# Fitting a minibinder to a CBS domain-containing protein

This site on a bacterial CBS domain-containing protein poses two chemical problems at once. Its helices expose methionine, isoleucine and valine side chains, which tend to avoid water, beside a cluster of arginines, which need water or polar partners. A binder has to accommodate both.

Target sequence: MMLSTTVTVRQILEQKGTAAHAVAPTVSVLDALTLMAKQDIGSVLVIENERLVGIFTERDYARKLALKGLTSRDATVGDLMTPNVCTVTPTHTIEAVMNIMTENRFRHLPVVEHGRIAGIVTIGDVVKAVIDLQEKTINHLSNYIAGDLTT

Starting minibinder, 72 residues: SIEIVEVELFYDKKEKKYEIIGLTKEGNIILLVIDANNYDDEEVYYDGGAVDDDDAQDDLIYALIFALYRNQ

Co-folded model of the target and the binder:
């Protein structure tokens, strides 16, 4: 019997793709929110001089805009973003990702490999991977019981 | 702080949604509904208190997903 399957961030990115939407810190909050709405996503990476400098989320907007006395047209992503962003690598396991998300209440984790953005992992990606593991296990048992061992 | 003692995964083929239902140690129900076409489109329901705080919603979602993962 094989040991339990370990899902990695690399495997998640292979299924979802490596696209990660990014903006400069000088982009207005309104423009960033417009992009996020158009793409149906909850965050964008913030890149300056080809380096990841932060992440801007809907939560950053909801929690921070009024406290700074700015409008979404006048505020920049740099004003509201989360700097010093926590990242993961493609070799992180889904369990490690879940621990990071749980302990810090992050919904989005940029993936970095060799100093480059390799993608982004979200709580939705984790949920999908966990669901896929459950479905894979059920199908394996069903095939074994039916005498069809395709694994 | 939320302890899940039972968790089940269902798929609603008509609505194309996954439903993850958890039972807490206190006997409360958590329901997480996920659009199968957009896994970032999730809603959480809880009969043990208010869930209109983003941190409270995240705690419930993470507890359910961890419980489901451990049941594989």
């Amino acid at each position: 019997m094989m040991l339990s399957t370990t899902v990695t961030v690399r495997q998640i990115l292979e299924q979802k793709g490596t696209a990660a939407h990014a903006v400069a810190p000088t982009v207005s909050v309104l423009d960033a929110l417009t992009l996020m709405a158009k793409q149906d996503i909850g965050s964008v990476l913030v890149i300056e001089n080809e380096r990841l400098v932060g992440i801007f989320t809907e939560r950053d907007y909801a929690r921070k805009l009024a406290l700074k006395g700015l409008t979404s047209r006048d505020a920049t992503v740099g004003d509201l973003m989360t700097p010093n962003v926590c990242t993961v690598t493609p070799t992180h396991t889904i369990e490690a990702v879940m621990n990071i998300m749980t302990e810090n209440r992050f919904r989005h984790l940029p993936v970095v490999e060799h100093g480059r953005i390799a993608g982004i992992v979200t709580i939705g990606d984790v949920v999908k991977a966990v669901i896929d593991l459950q479905e894979k296990t059920i199908n394996h048992l069903s095939n074994y019981i039916a005498g069809d061992l395709t694994t | 702080s939320i302890e899940i003692v039972e968790v089940e995964l269902f798929y609603d083929k008509k609505e194309k949604k996954y439903e993850i239902i958890g039972l807490t140690k206190e006997g409360n129900i958590i329901l997480l509904v996920i659009d199968a076409n957009n896994y970032d489109d999730e809603e959480v329901y809880y009969d043990g208190g208010a869930v209109d705080d983003d941190d409270a919603q995240d705690d419930l979602i993470y507890a359910l997903i961890f419980a489901l993962y451990r049941n594989q």

None of these binders has been made or assayed; the structures and outcomes are all computed. Each trial mutates the baseline, the best design so far, and mutations carry forward only when they improve on it.

## The loop and strands

In trial 1, the binder takes Y to E at position 39 and E to Q at position 42, and its predicted affinity decreases. The loop tyrosine lies against target G124, V127, K128 and I131, while glutamate keeps only G124 and K128. Strand position 42 just grazes the target either way. Lost hydrophobic contact is a plausible cause, though neither mutation is tested alone.

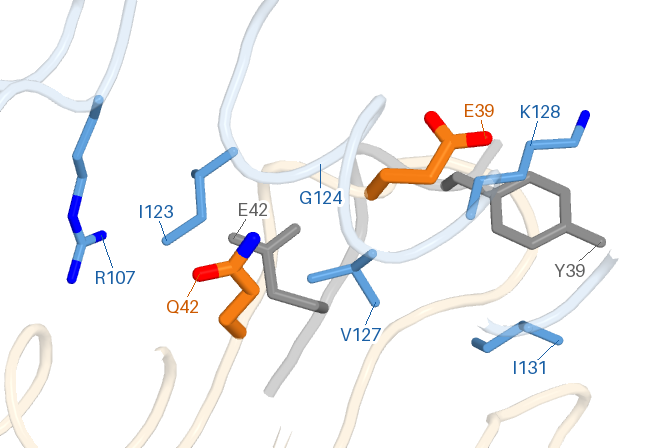
Y to E at position 39 and E to Q at position 42, with old side chains gray, new ones orange, and target residues including R107, V127 and I131 blue. In every panel, a dashed line is a polar contact in that particular model; only those that persist from model to model count as bonds in the text.

With Y to F at position 39 in trial 2, modeling suggests that the binder retains its affinity. Phenylalanine meets the same target residues as tyrosine, so the hydroxyl appears dispensable. The baseline keeps Y39.

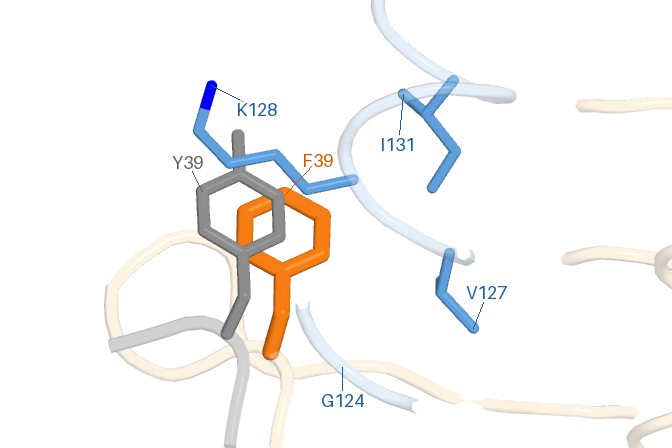
Y to F at position 39, beside target G124, V127, K128 and I131.

Trial 3 pairs L to K at position 9 with D to I at position 54, and the predicted interaction is neither stronger nor weaker than the baseline's. On the first strand, lysine keeps leucine's contact with target I131 but loses Q134. On the helix, isoleucine still touches target R59 without the old salt bridge or backbone hydrogen bond. Binder D55 picks up a salt bridge to that arginine, which may compensate.

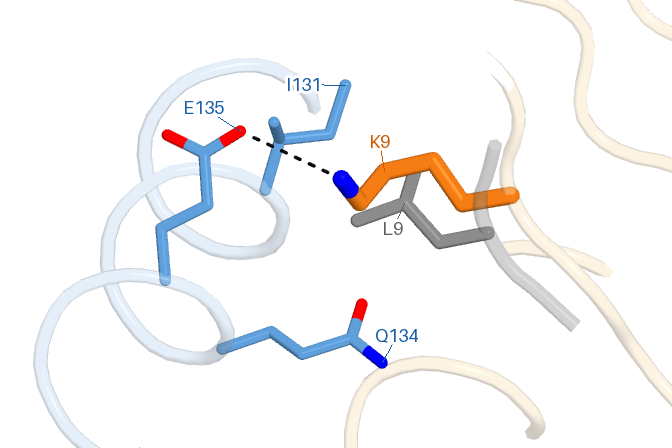
L to K at position 9, near target I131, Q134 and E135.

## The middle of the helix

Consider trial 4, Y to M at position 62 with F to L at position 66, which is predicted to improve binding. Binder Y62 contacts target M101, T102, R105 and I123 and hydrogen-bonds to the F106 backbone; methionine instead rests against M98 and I123. Binder L66 keeps phenylalanine's contact with target M98 but loses N99. A flexible side chain at 62 may fit this hydrophobic surface more easily, although this trial cannot divide the credit. Both mutations enter the baseline.

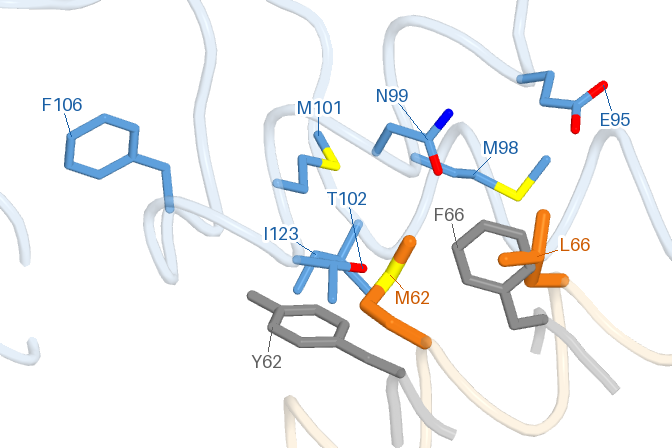
Y to M at position 62 and F to L at position 66, with target residues including M98, N99, M101 and I123.

Trial 5 is I to Y at position 61, and honestly, its predicted binding looks like a step backward. Isoleucine only brushes the target, whereas tyrosine presses against I123 and V127, and binder D58 loses packing against target R107 and I123. The ring may be too large for this spot, despite the contacts it adds.

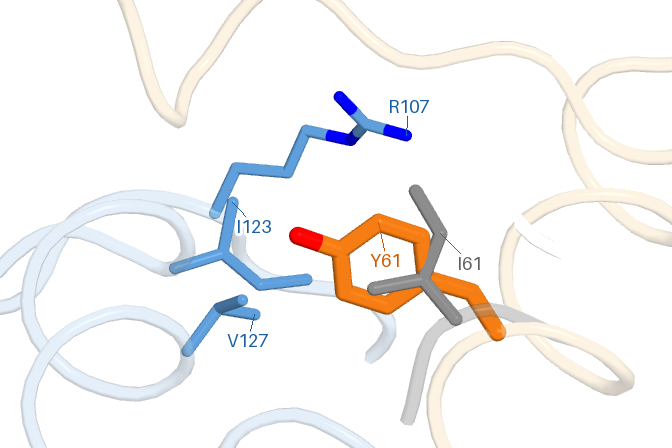
I to Y at position 61, near target R107, I123 and V127.

The bottom line on trial 6, M to Y at position 62, is far poorer predicted binding. Tyrosine regains target M101, T102 and the hydrogen bond to the F106 backbone, but gives up M98. This reversal isolates position 62: with binder L66 present, methionine is strongly favored. Presumably the hydrogen bond cannot repay the cost of accommodating a rigid ring.

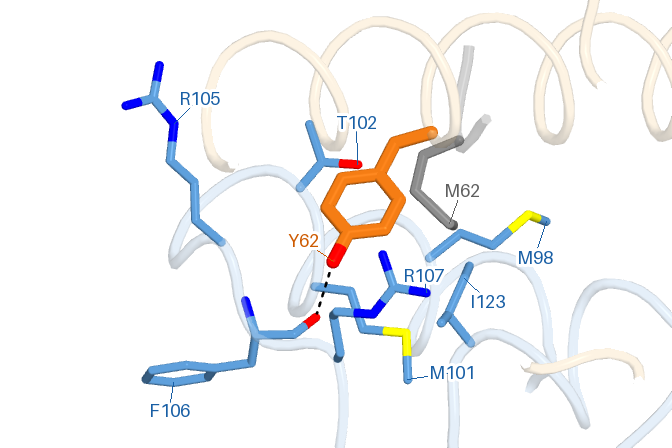
M to Y at position 62, with target residues including M98, M101, F106 and I123.

## Along the helix and neighboring strands

For trial 7's variant, D to E at position 54 plus L to I at position 68, computed affinity decreases. Glutamate keeps the salt bridge to target R59 and adds one to R63, while isoleucine, like leucine, touches target V130 and Q134. These contacts do not explain the loss.

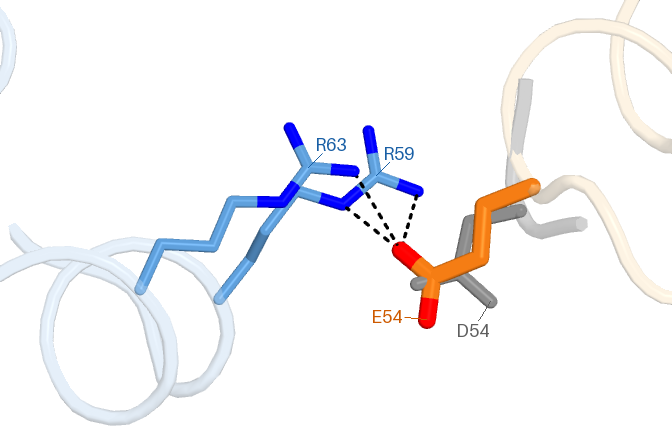
D to E at position 54, beside target R59 and R63.

Trial 8 brings I to F at position 34 and R to N at position 70, and modeling suggests a large loss of affinity. Strand position 34 contacts target V127 with either side chain. Binder R70 forms a salt bridge with target E95, whereas asparagine merely skims target M1 and M2. Crowding by the ring, the missing charge pair, or both could be responsible.

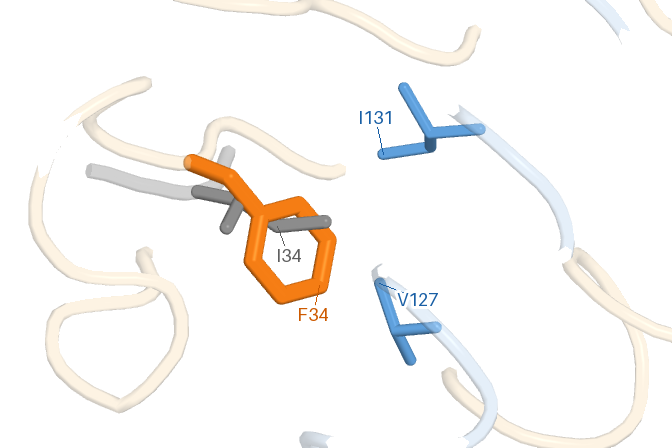
I to F at position 34, near target V127 and I131.

Relative to the baseline, K to E at position 13 and L to W at position 66 make the predicted interaction stronger in trial 9. Position 13 has no lasting target contact before or after. Where leucine reaches only target M98, tryptophan spans E95, M98 and N99 and hydrogen-bonds to T102, although binder R70 loses its salt bridge. A broad ring with a hydrogen-bond donor plausibly suits this partly polar patch, but the charge reversal could also contribute. Both mutations carry forward.

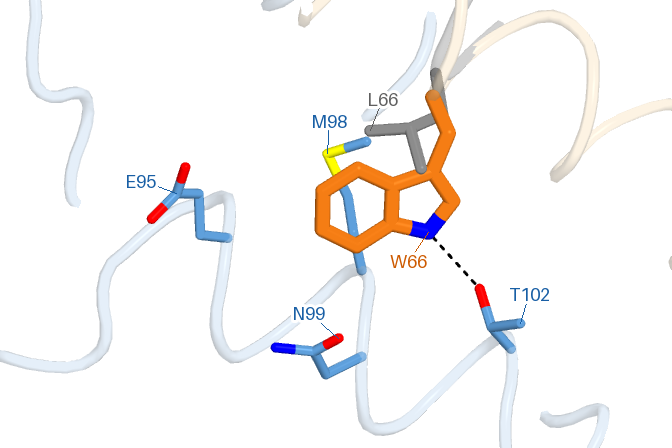
L to W at position 66, beside target E95, M98, N99 and T102.

Take trial 10, I to T at position 65 with N to Q at position 71, which is expected to leave binding about the same. Threonine keeps target V127 and V130 and adds M98, perhaps because it shares isoleucine's branched shape. Binder position 71 goes from no steady contact to a glancing one with target Q134. Neither mutation is kept.

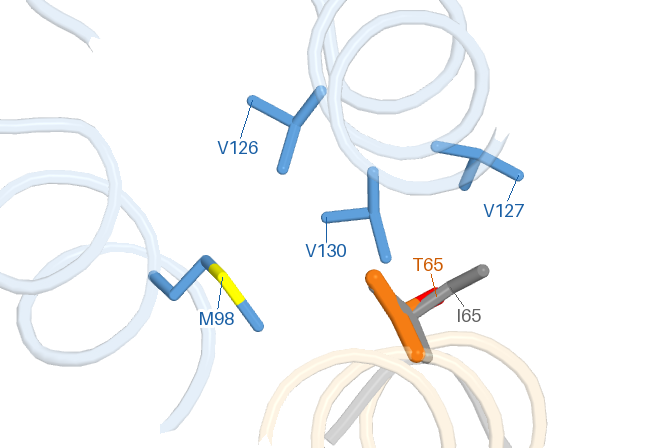
I to T at position 65, among target M98, V126, V127 and V130.

In trial 11, E to L at position 42 looks like an improvement in predicted binding. In the current baseline, this strand glutamate forms a salt bridge with target R107; leucine only grazes I123. Elsewhere, binder Q57 gains a hydrogen bond to target R107, and binder D58 and M62 settle against target R105 and T102, respectively. Leucine's own contacts do not explain the gain, which may come from these adjustments. L42 joins the baseline.

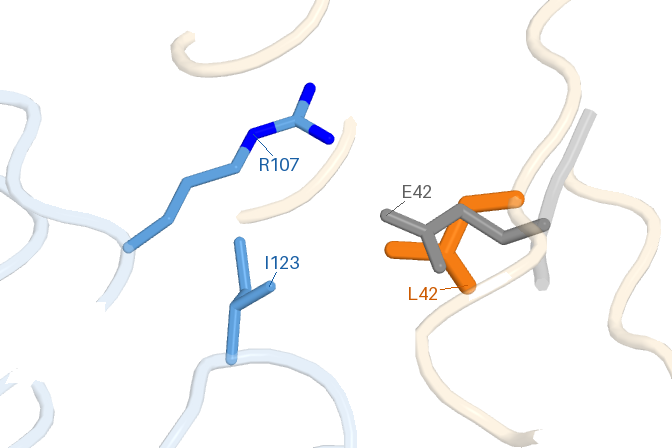
E to L at position 42, near target R107 and I123.

The verdict on trial 12, M to I at position 62 and L to S at position 68, is poorer predicted binding. Methionine nestles against target M98, M101, T102 and I123, while isoleucine loses M98 and scarcely reaches the rest. Serine preserves the backbone hydrogen bond to target Q134 but loses leucine's packing with V130 and Q134. Both mutations thin the nonpolar contact, so either could be at fault.

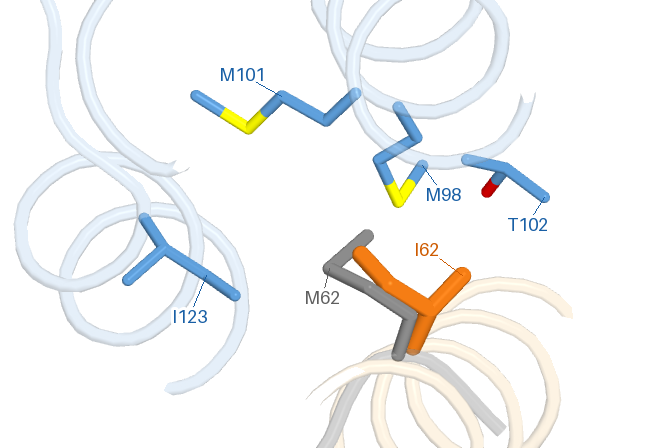
M to I at position 62, among target M98, M101, T102 and I123.

## Facing the arginine cluster

With D to L at position 58 in trial 13, predicted affinity for the target decreases. Aspartate forms salt bridges with target R59 and R107 and lies against R105 and R107. Leucine retains only the R105 contact. The likely lesson is that this position, surrounded by positive charge, needs a negative one.

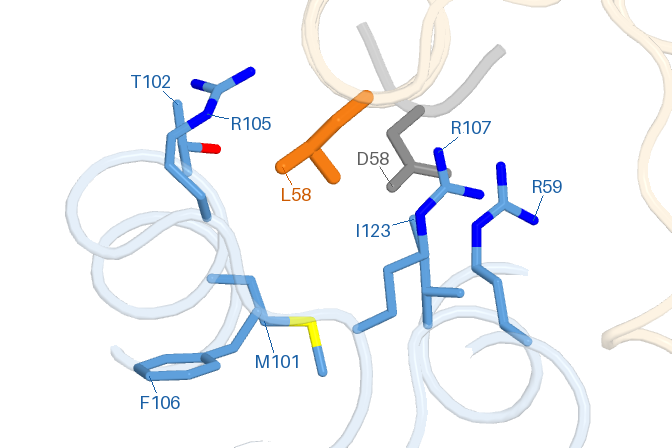
D to L at position 58, with target residues including R59, R105 and R107.

After D to I at position 54 on its own in trial 14, modeling suggests that affinity holds steady. The salt bridges to target R59 and R63 disappear, while packing against R59 remains. Neighboring binder D55 and D58 may already supply enough charge. The baseline keeps D54.

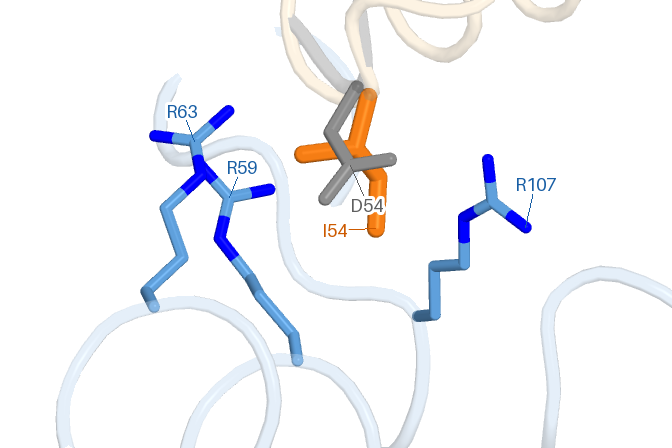
D to I at position 54, near target R59, R63 and R107.

Compared with the baseline, trial 15's D to G at position 55 and I to H at position 61 leave the modeled interaction about as strong. Glycine gives up salt bridges to target R63 and R105, keeping only a faint contact with R105. Histidine, like isoleucine, rests on target I123. Other binder aspartates may cover for the lost charge, though opposing effects could also cancel. The baseline stands.

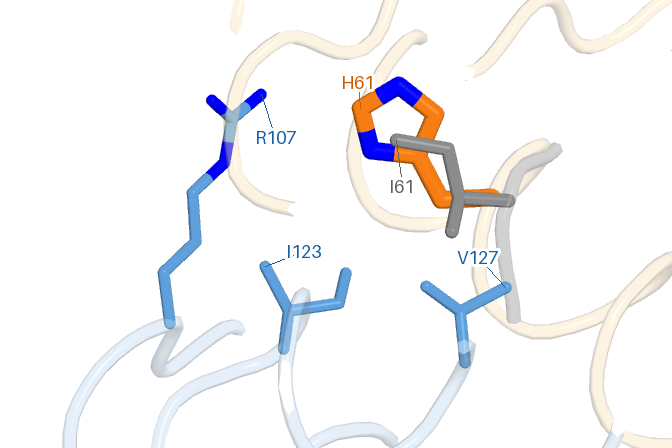
I to H at position 61, beside target R107, I123 and V127.

Consider trial 16, Q to H at position 57 with I to M at position 61, which is predicted to leave binding alone. Histidine preserves glutamine's hydrogen bond to target R107, and methionine preserves the contact with target I123. Each seems able to do its predecessor's job, and neither is adopted.

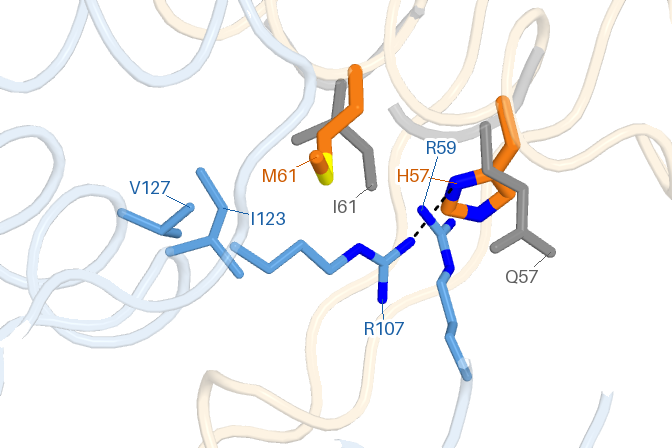
Q to H at position 57 and I to M at position 61, near target R59, R107, I123 and V127.

## The whole interface

The best design in the series comes from trial 11 and is predicted to bind far better than the start. Its net mutations are K to E at position 13, E to L at position 42, Y to M at position 62 and F to W at position 66.

Final sequence: SIEIVEVELFYDEKEKKYEIIGLTKEGNIILLVIDANNYDDLEVYYDGGAVDDDDAQDDLIMALIWALYRNQ

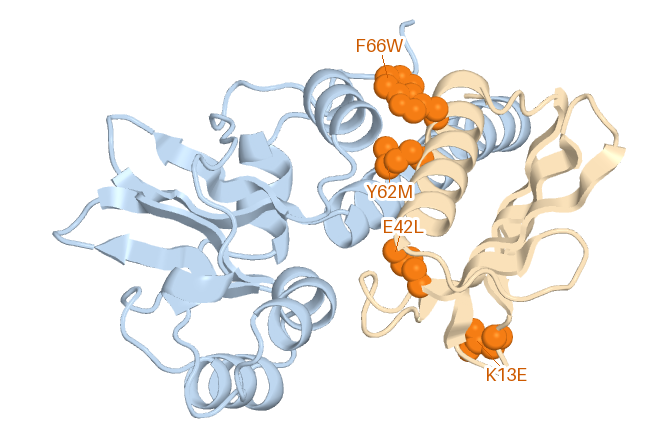
The final complex, with the target pale blue, the binder pale orange, and side chains that differ from the start as orange spheres.

The predictions favor a binder helix with a hydrophobic face and an acidic end. On that face, they prefer flexible methionine at 62, against target M98, M101, T102 and I123. Tryptophan appears to suit 66, though it arrives with another mutation. Binder I65, L68 and Y69 extend the packing, flanked by I34 and an aromatic ring, Y or F, at 39.

At the acidic end, aspartate at binder position 58 has the clearest support. Charge looks optional at 54 and possibly at 55, and leucine beats glutamate at nearby strand position 42.

The predictions argue against tyrosine at 61 and especially at 62, and against leucine at 58. Paired mutations also cast suspicion on binder F34, E39, I62, S68 and N70, and on E54 with I68. For this target, an added hydrogen bond or salt bridge is no guarantee of better predicted binding; the side chain that supplies it apparently has to fit as well.